Tuning a nanobody against a Nostocales coiled coil protein

The target is a coiled coil domain-containing protein from Nostocales, possibly just one domain of it: MKTKEEYQAEMEEQISKLHTKIDELKVQASLAKADAKDKYHEQIEVLNDKYAVAREKLQELKASSGNAWQDIRAGLESAWDELQTSFKRASTHFK

The starting binder is a 120-residue nanobody: QVQLVESGGGLVQAGGSLRLSCAASGFTEPPEIMAWYRQAPGKQRELVAAISKSGAAGYADFVKGRFTISRGNAKNTVYLQMNSLSVEDTAVYYCATLDVTRYGDYASYWGQGTQVTVSS

Predicted complex (target, then binder):
């Protein structure tokens, strides 16, 4: 069974790695021709929003005490799943 | 007050190299994307290269591996190493910050530009 600190570190690493991949999409969007920019704008906004939610849940978990982090864990996992799903969907519109 | 200041431009012979620098100040947080644009006389301003805070970089097709964009440790400085320069690279080079969530033109802030002149 993972400790809070182990779980927190793993989630922070996974979220950080996906954030780097989102940055790669942002660079691709910067190079896009004008007719593709509207599509990229909407996809990037969704990713920024989902990332912000996942970060907020992670901060809530980090700030919790005792066993309270386990009550927060389900919400963080849900936010992470939504972010991953949104990233996969968004990436199909790039390249 | 946000300010972008370019430096490193000048006169160089074809085949030569230059390194441009851009220092950004007045930002509360490092800009997400910094970029180099260029504008030759009588032409539209065009994107040359862009780089994210994480170091992800991309280039316009005309660069063809000759230029490298990089970002300083504090993420408020961006560089453009330009190698194998030709007369077609003669332009004013601008540093910019980009917000890809903006409709229309992504560029948020611009520098004053630095002249690059390549002689044959």
């Amino acid at each position: 069974m993972k400790t809070k600190e182990e779980y927190q570190a793993e989630m922070e690493e996974q979220i950080s790695k996906l954030h780097t991949k989102i940055d790669e999409l942002k660079v691709q969007a910067s190079l896009a021709k004008a007719d593709a920019k509207d599509k990229y704008h909407e996809q990037i906004e969704v990713l920024n929003d989902k990332y912000a939610v996942a970060r907020e849940k992670l901060q809530e978990l980090k700030a919790s005490s005792g066993n309270a982090w386990q009550d927060i864990r389900a919400g963080l996992e849900s936010a992470w799943d939504e972010l991953q799903t949104s990233f996969k969907r968004a990436s199909t519109h790039f390249k | 007050q946000v300010q972008l200041v370019e430096s490193g431009g000048g006169l160089v012979q074809a085949g030569g190299s230059l390194r441009l620098s851009c220092a950004a100040s007045g930002f509360t947080e490092p800009p997400e994307i910094m970029a180099w644009y260029r504008q030759a006389p009588g032409k539209q301003r065009e994107l040359v290269a862009a780089i994210s805070k994480s170091g992800a970089a991309g280039y316009a097709d005309f660069v063809k591996g000759r230029f490298t964009i990089s970002r300083g440790n504090a993420k408020n400085t961006v560089y453009l190493q330009m190698n194998s320069l030709s007369v077609e690279d003669t332009a004013v080079y601008y540093c910019a910050t980009l917000d890809v969530t903006r409709y229309g033109d992504y560029a948020s802030y611009w520098g004053q530009g630095t002249q690059v002149t390549v002689s044959s």

The site is helical. The binder's CDR2 sits over target Asp23 and Glu24, CDR1 meets target Lys26, and framework Leu47 rests on target Leu31. CDR3 covers a stretch of the target from Lys26 to Glu45. Numbering is sequential along each chain, with no antibody scheme. All structures and shifts in binding here are computed, and none has been confirmed by measurement.

The first mutant combines A56P in CDR2 with V100I in CDR3. Ala56 touches target Glu24, while Val100 lies against target Lys26, Ala29, Ser30 and Ile44. After these changes, predicted affinity is higher, and both are kept. Pro56 spreads over target Thr20, Asp23 and Glu24, while Ile100 touches target Lys26 and Ile44. The proline ring may add contact surface and stiffen the loop, though either change could be responsible.

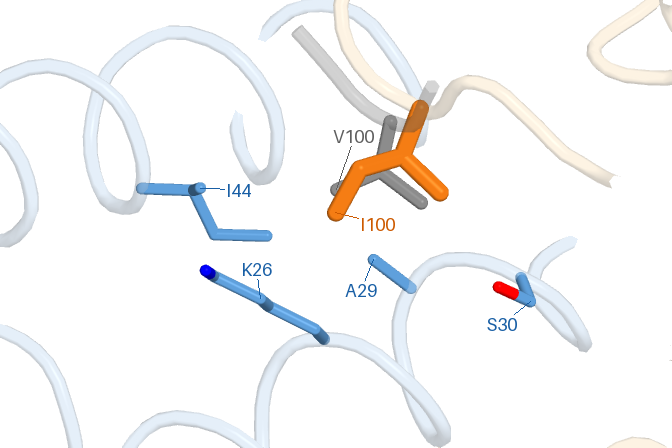
V100I, with the old side chain in gray, the new one in orange, and target Lys26, Ala29, Ser30 and Ile44 in blue. The close-ups each come from a single predicted structure, whose polar contacts are dashed; the discussion ignores those that don't recur across predictions.

Next come S54T and Y106D. Ser54 hydrogen-bonds to target Asp23, and Tyr106 leans on target Ala29, Ser30 and Lys37. The modelled interaction gains strength over the best design so far, so both carry forward. Thr54 keeps the hydrogen bond, adds a backbone one to the same aspartate, and fits against target His19 and Thr20. Asp106 forms a salt bridge with target Lys37. Elsewhere, Ile100 trades target Lys26 for His41, which binder Tyr103 releases. The extra methyl group and the new charge pair are both plausible contributors.

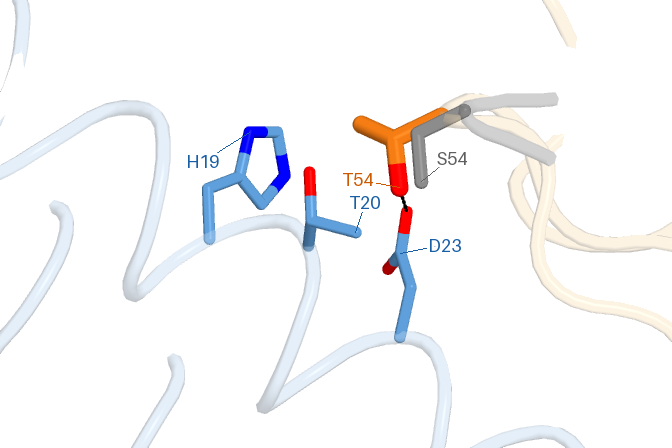
S54T beside target His19, Thr20 and Asp23.

S52K and I100P replace a serine touching target Asp23 and an isoleucine now touching target Ser30, His41 and Ile44. Predicted binding strength is far lower than for the best design so far, and the pair is dropped. The nanobody sits differently, with Lys52 on target Leu31 and Pro100 making no lasting contact. Lysine may be too long for its spot, or proline may distort CDR3.

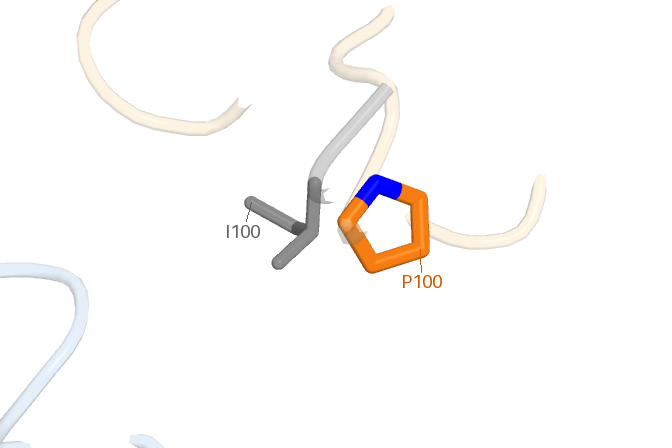
I100P, with the old binder laid onto the new pose.

P56S and I100V alter the proline on target Thr20, Asp23 and Glu24 and that same isoleucine. Introduced together, they are a large setback for predicted binding, and neither stays. Ser56 reaches only target Glu24 and Val100 only target Lys26, while Thr54 loses target His19 and its backbone bond to Asp23. Both smaller side chains seem to cover less of the helix.

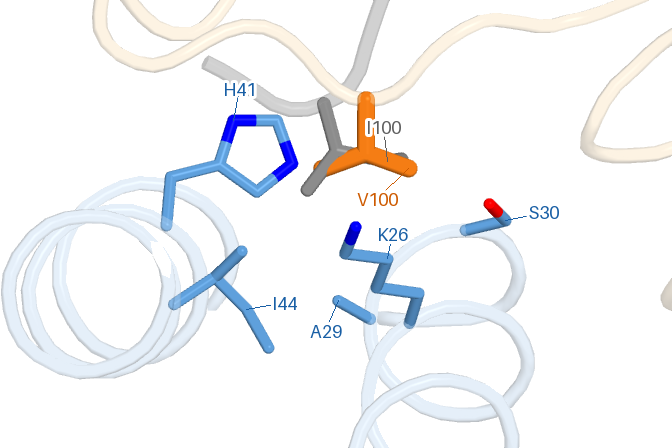
I100V with target Lys26, Ala29, Ser30, His41 and Ile44.

S52A and A57W both fall in CDR2, where Ser52 touches target Asp23 and Ala57 grazes target Val27. The pair helps computed binding and joins the best design so far. Ala52 and Trp57 make much the same contacts as their predecessors, so those don't explain the gain. Nearby, binder Glu32 gives up its salt bridge with target Lys26 to hydrogen-bond to His19 and lie against Asp23. Binder Leu47 picks up target Ser30, and Thr54 loses its backbone bond. The effect may be an indirect one on how the loops settle.

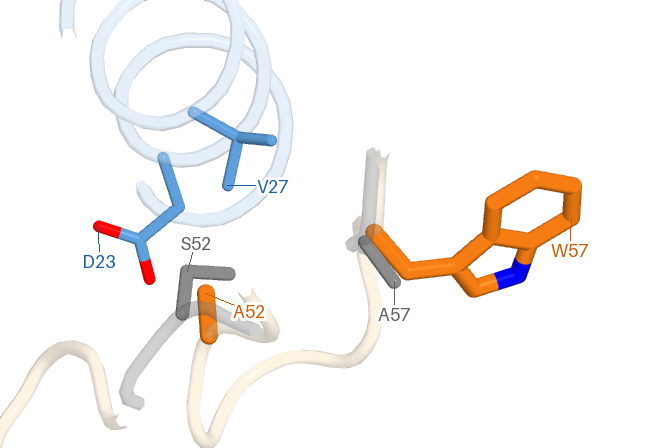
S52A and A57W with target Asp23 and Val27.

Now take P56H with R102K. Pro56 covers target Thr20, Asp23 and Glu24, and Arg102 lies along target Glu42 and Glu45, forming a salt bridge with the latter. Here's what the pair does: it sharply lowers predicted affinity, and it is set aside. The binder can't be placed reliably, so there are no new contacts to read. Lysine keeps the charge, which points to side-chain shape or loop rigidity as a possible cause.

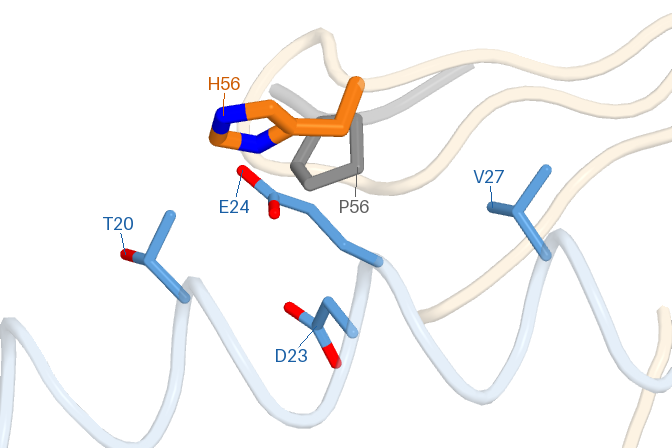
P56H near target Thr20, Asp23, Glu24 and Val27.

T54S and P56S change the two residues that together cover target His19, Thr20, Asp23 and Glu24. Expected affinity is much lower afterwards, so neither is kept. Ser54 only brushes target Thr20, Ser56 touches only target Glu24, and Glu32 lets go of target His19 and Asp23. The missing carbon atoms probably helped seat CDR2.

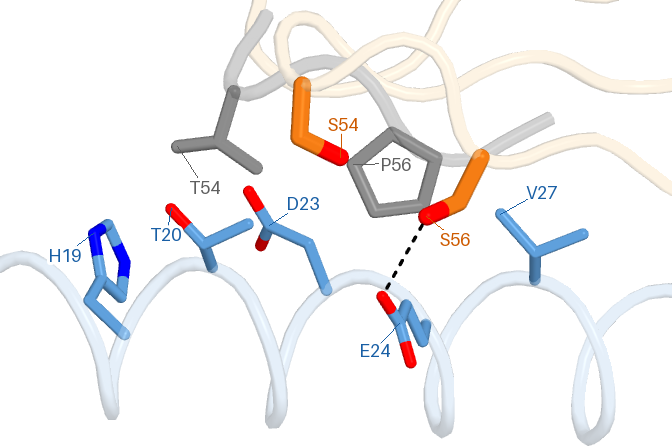
P56S and T54S with target His19, Thr20, Asp23, Glu24 and Val27.

I100Y and R102Y put two aromatics into CDR3. In the best design so far, Ile100 touches target Lys26, Ser30, His41 and Ile44, and Arg102 pairs with target Glu45. The modelled interaction loses a great deal of strength, and the mutant is dropped. Tyr100 retains target Lys26 and Ile44, Tyr102 finds no stable partner, and Asp106 loses its bridge to target Lys37. Lost charge pairing and awkward bulk could both matter.

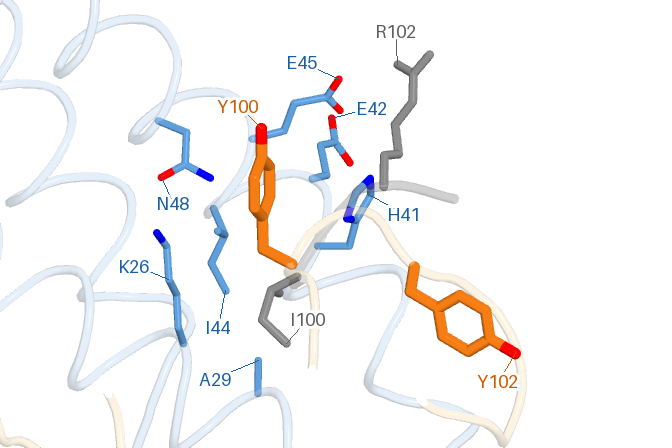
I100Y and R102Y with target Lys26, Ala29, His41, Glu42, Ile44, Glu45 and Asn48.

I33P and Y59L replace a CDR1 isoleucine resting on target Lys26 and a tyrosine skimming target Leu31. Predicted binding is weaker than for the best design so far, which stands. Pro33 actually adds target Val27, and Leu59 still skims the same leucine. Glu32, however, loses target His19 and Asp23, so a neighbouring proline may reshape CDR1.

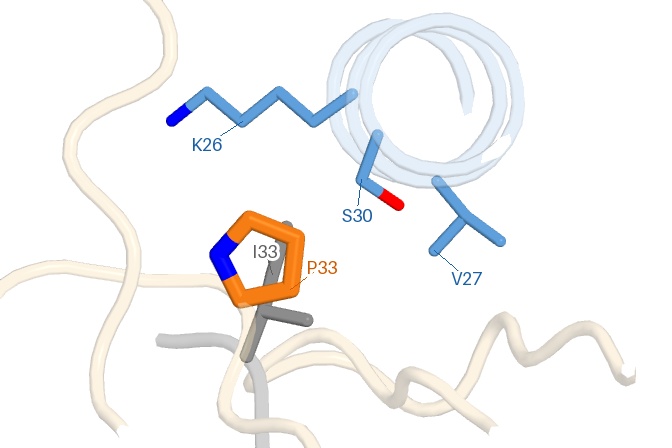
I33P beside target Lys26, Val27 and Ser30.

T54S and P56A restore the starting residues over the target patch from His19 to Glu24. They are a major setback for computed binding and are not adopted. Ser54 still hydrogen-bonds to target Asp23, and Ala56 touches target Asp23 and Glu24, but neither reaches His19 or Thr20. Binder Glu32 and Ile100 also shed contacts. The hydrogen bond apparently can't stand in for the packing around it.

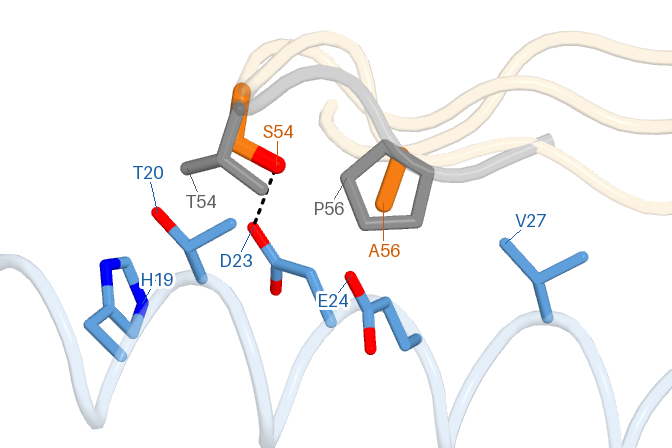
P56A and T54S with target His19, Thr20, Asp23, Glu24 and Val27.

Y59F comes with D106S. Tyr59 lightly touches target Leu31, while Asp106 bridges to target Lys37 and hydrogen-bonds to His41. The pair hurts predicted binding and is left out. Phe59 keeps its light touch, but Ser106 has no consistent contact, and Thr101 loses its backbone bond to target His41. Binder Asp105 takes over target Lys37 and Glu32 returns to target Lys26, seemingly without making up for the lost carboxylate.

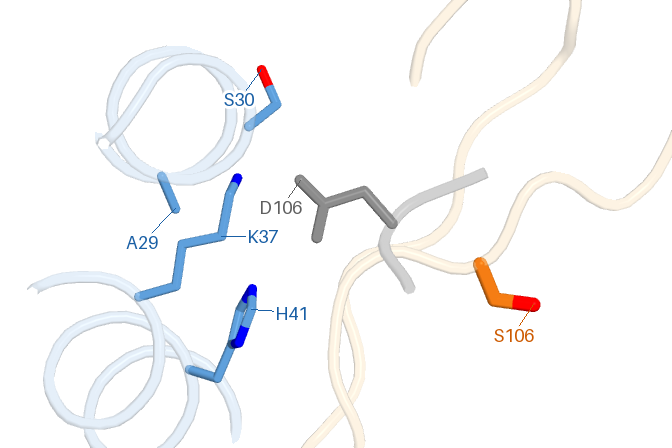
D106S with target Ala29, Ser30, Lys37 and His41.

I33E and T101Q replace the isoleucine on target Lys26 and the threonine with a backbone bond to target His41. They lower modelled affinity steeply, and neither is retained. The binder shifts, with Glu33 hydrogen-bonding to target Ser30 and Gln101 just reaching target Glu45. Binder Glu32 and Ile100 lose contacts too. A charge in place of a nonpolar contact, or the lost backbone bond, may unseat the loops.

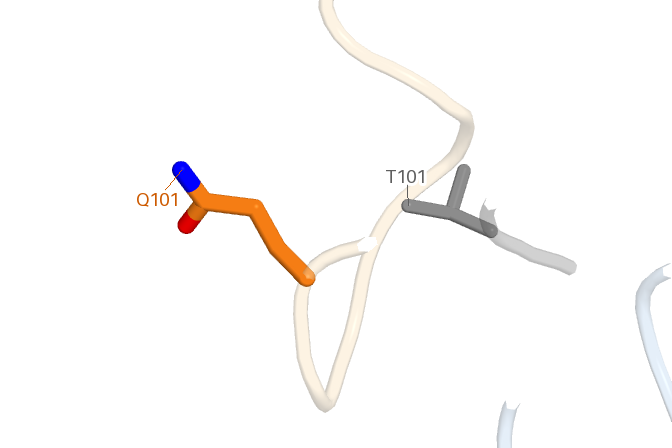
T101Q, with the old binder superimposed on the new pose.

I100L and T101H change neighbours that both contact target His41. After them, predicted affinity is lower, so the best design so far is unchanged. His101 preserves the backbone bond, which needs no particular side chain. Leu100 keeps target Lys26 and Ile44 but misses Ser30 and His41. Leucine is the same size as isoleucine, so branching may matter, although His101 could share the cost.

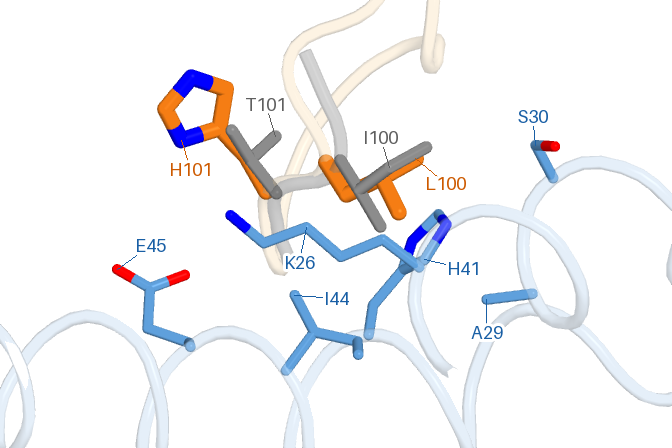
I100L and T101H with target Lys26, Ala29, Ser30, His41, Ile44 and Glu45.

In L98I with I100V, the old leucine grazes target Ser30 and the old isoleucine spans target Lys26, Ser30, His41 and Ile44. The computed interaction weakens greatly, and both are discarded. Ile98 still grazes the serine, but Val100 loses target Ser30 and His41, and Thr101 loses its backbone bond. New contacts from binder Glu32 and Asp105 don't appear to offset the looser fit.

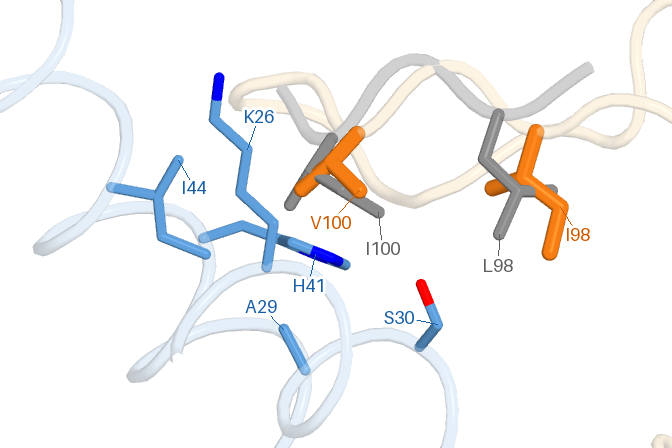
I100V and L98I with target Lys26, Ala29, Ser30, His41 and Ile44.

W57A and A107V sit at the margins: Trp57 hardly reaches target Val27, and Ala107 has no regular target contact. Expected binding is weaker than for the best design so far, so neither stays. Direct contacts are unchanged, but Glu32 swings from target His19 and Asp23 back to Lys26. That fits an indirect role for Trp57, though an effect of Val107 can't be excluded.

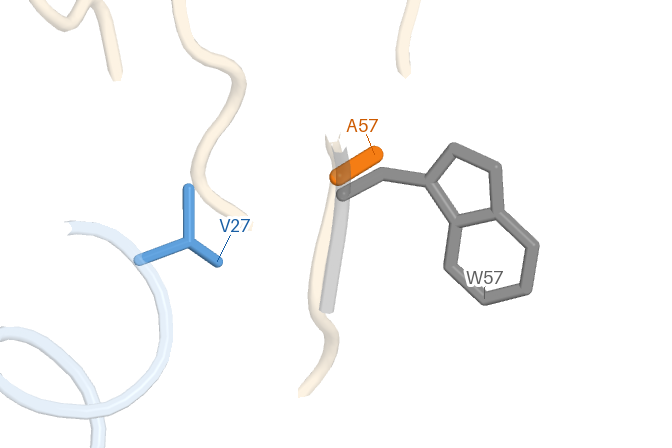
W57A beside target Val27.

W57T and I100V replace that tryptophan near target Val27 and the isoleucine between target Lys26 and Ile44. They are a setback for predicted binding and are not carried forward. Thr57 stays marginal, Val100 holds only target His41 and Ile44, and Glu32 again returns to target Lys26. Thinner packing and the missing tryptophan may both contribute.

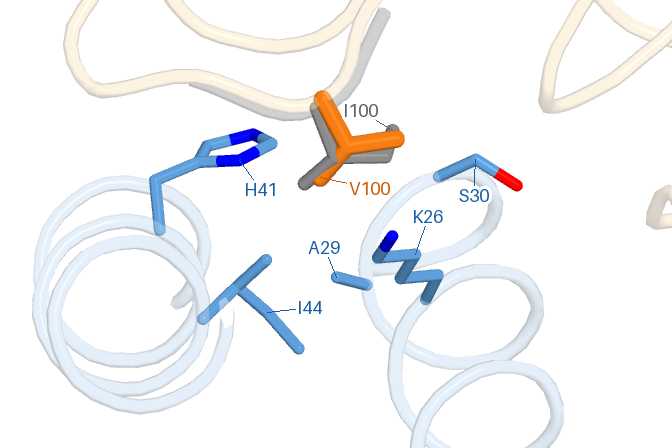
I100V among target Lys26, Ala29, Ser30, His41 and Ile44.

L98H and I100T put polar groups where Leu98 grazes target Ser30 and Ile100 meets target Lys26, Ser30, His41 and Ile44. The pair hurts modelled binding badly and is dropped. His98 settles against target Ser30, but Thr100 only brushes target Lys26, and Asp106 loses its bonds to target Lys37 and His41. Threonine is branched like isoleucine but is probably too small and polar here.

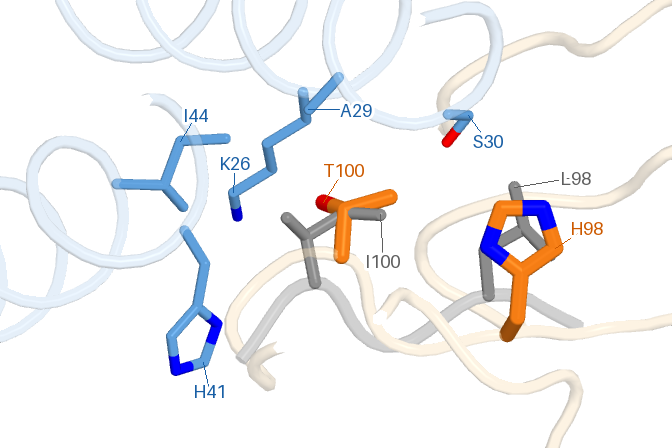
I100T and L98H with target Lys26, Ala29, Ser30, His41 and Ile44.

The best design overall carries S52A, S54T, A56P, A57W, V100I and Y106D. It has a confidently modelled interface and is predicted to bind far better than the start: QVQLVESGGGLVQAGGSLRLSCAASGFTEPPEIMAWYRQAPGKQRELVAAIAKTGPWGYADFVKGRFTISRGNAKNTVYLQMNSLSVEDTAVYYCATLDITRYGDDASYWGQGTQVTVSS

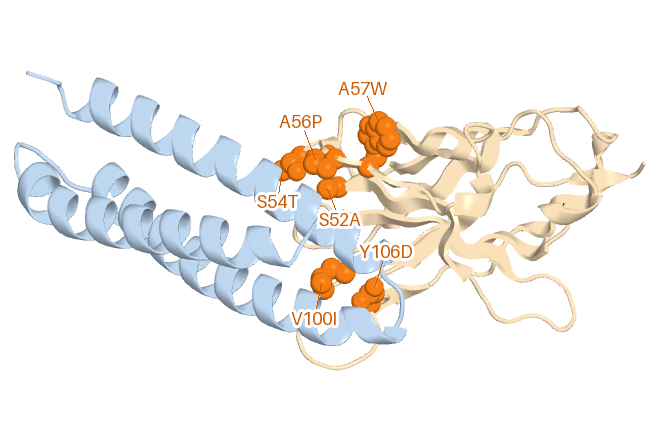
The final complex, with the target pale blue, the binder pale orange, and side chains that differ from the start as orange spheres.

So what does this target want? Every change came paired with another, so single-position preferences are inferences. In CDR2, the predictions favor Thr54 and Pro56, compact residues that cover target His19, Thr20, Asp23 and Glu24 while the threonine hydrogen-bonds to the aspartate. They also favor small Ala52 together with Trp57, whose role looks indirect. Alongside, binder Glu32 hydrogen-bonds to target His19, and nonpolar Ile33 and Leu47 rest on target Lys26, Ser30 and Leu31.

In CDR3, the predictions favor isoleucine at 100, a backbone bond from 101 to target His41, and complementary charges: Arg102 for target Glu45 and Asp106 for target Lys37. They argue against trimming 54 or 56, putting bulky residues at 52 or 56, placing proline or a charge at 33, and removing either CDR3 charge. Every mutant that replaces Ile100, even with valine or leucine, is predicted to bind less well.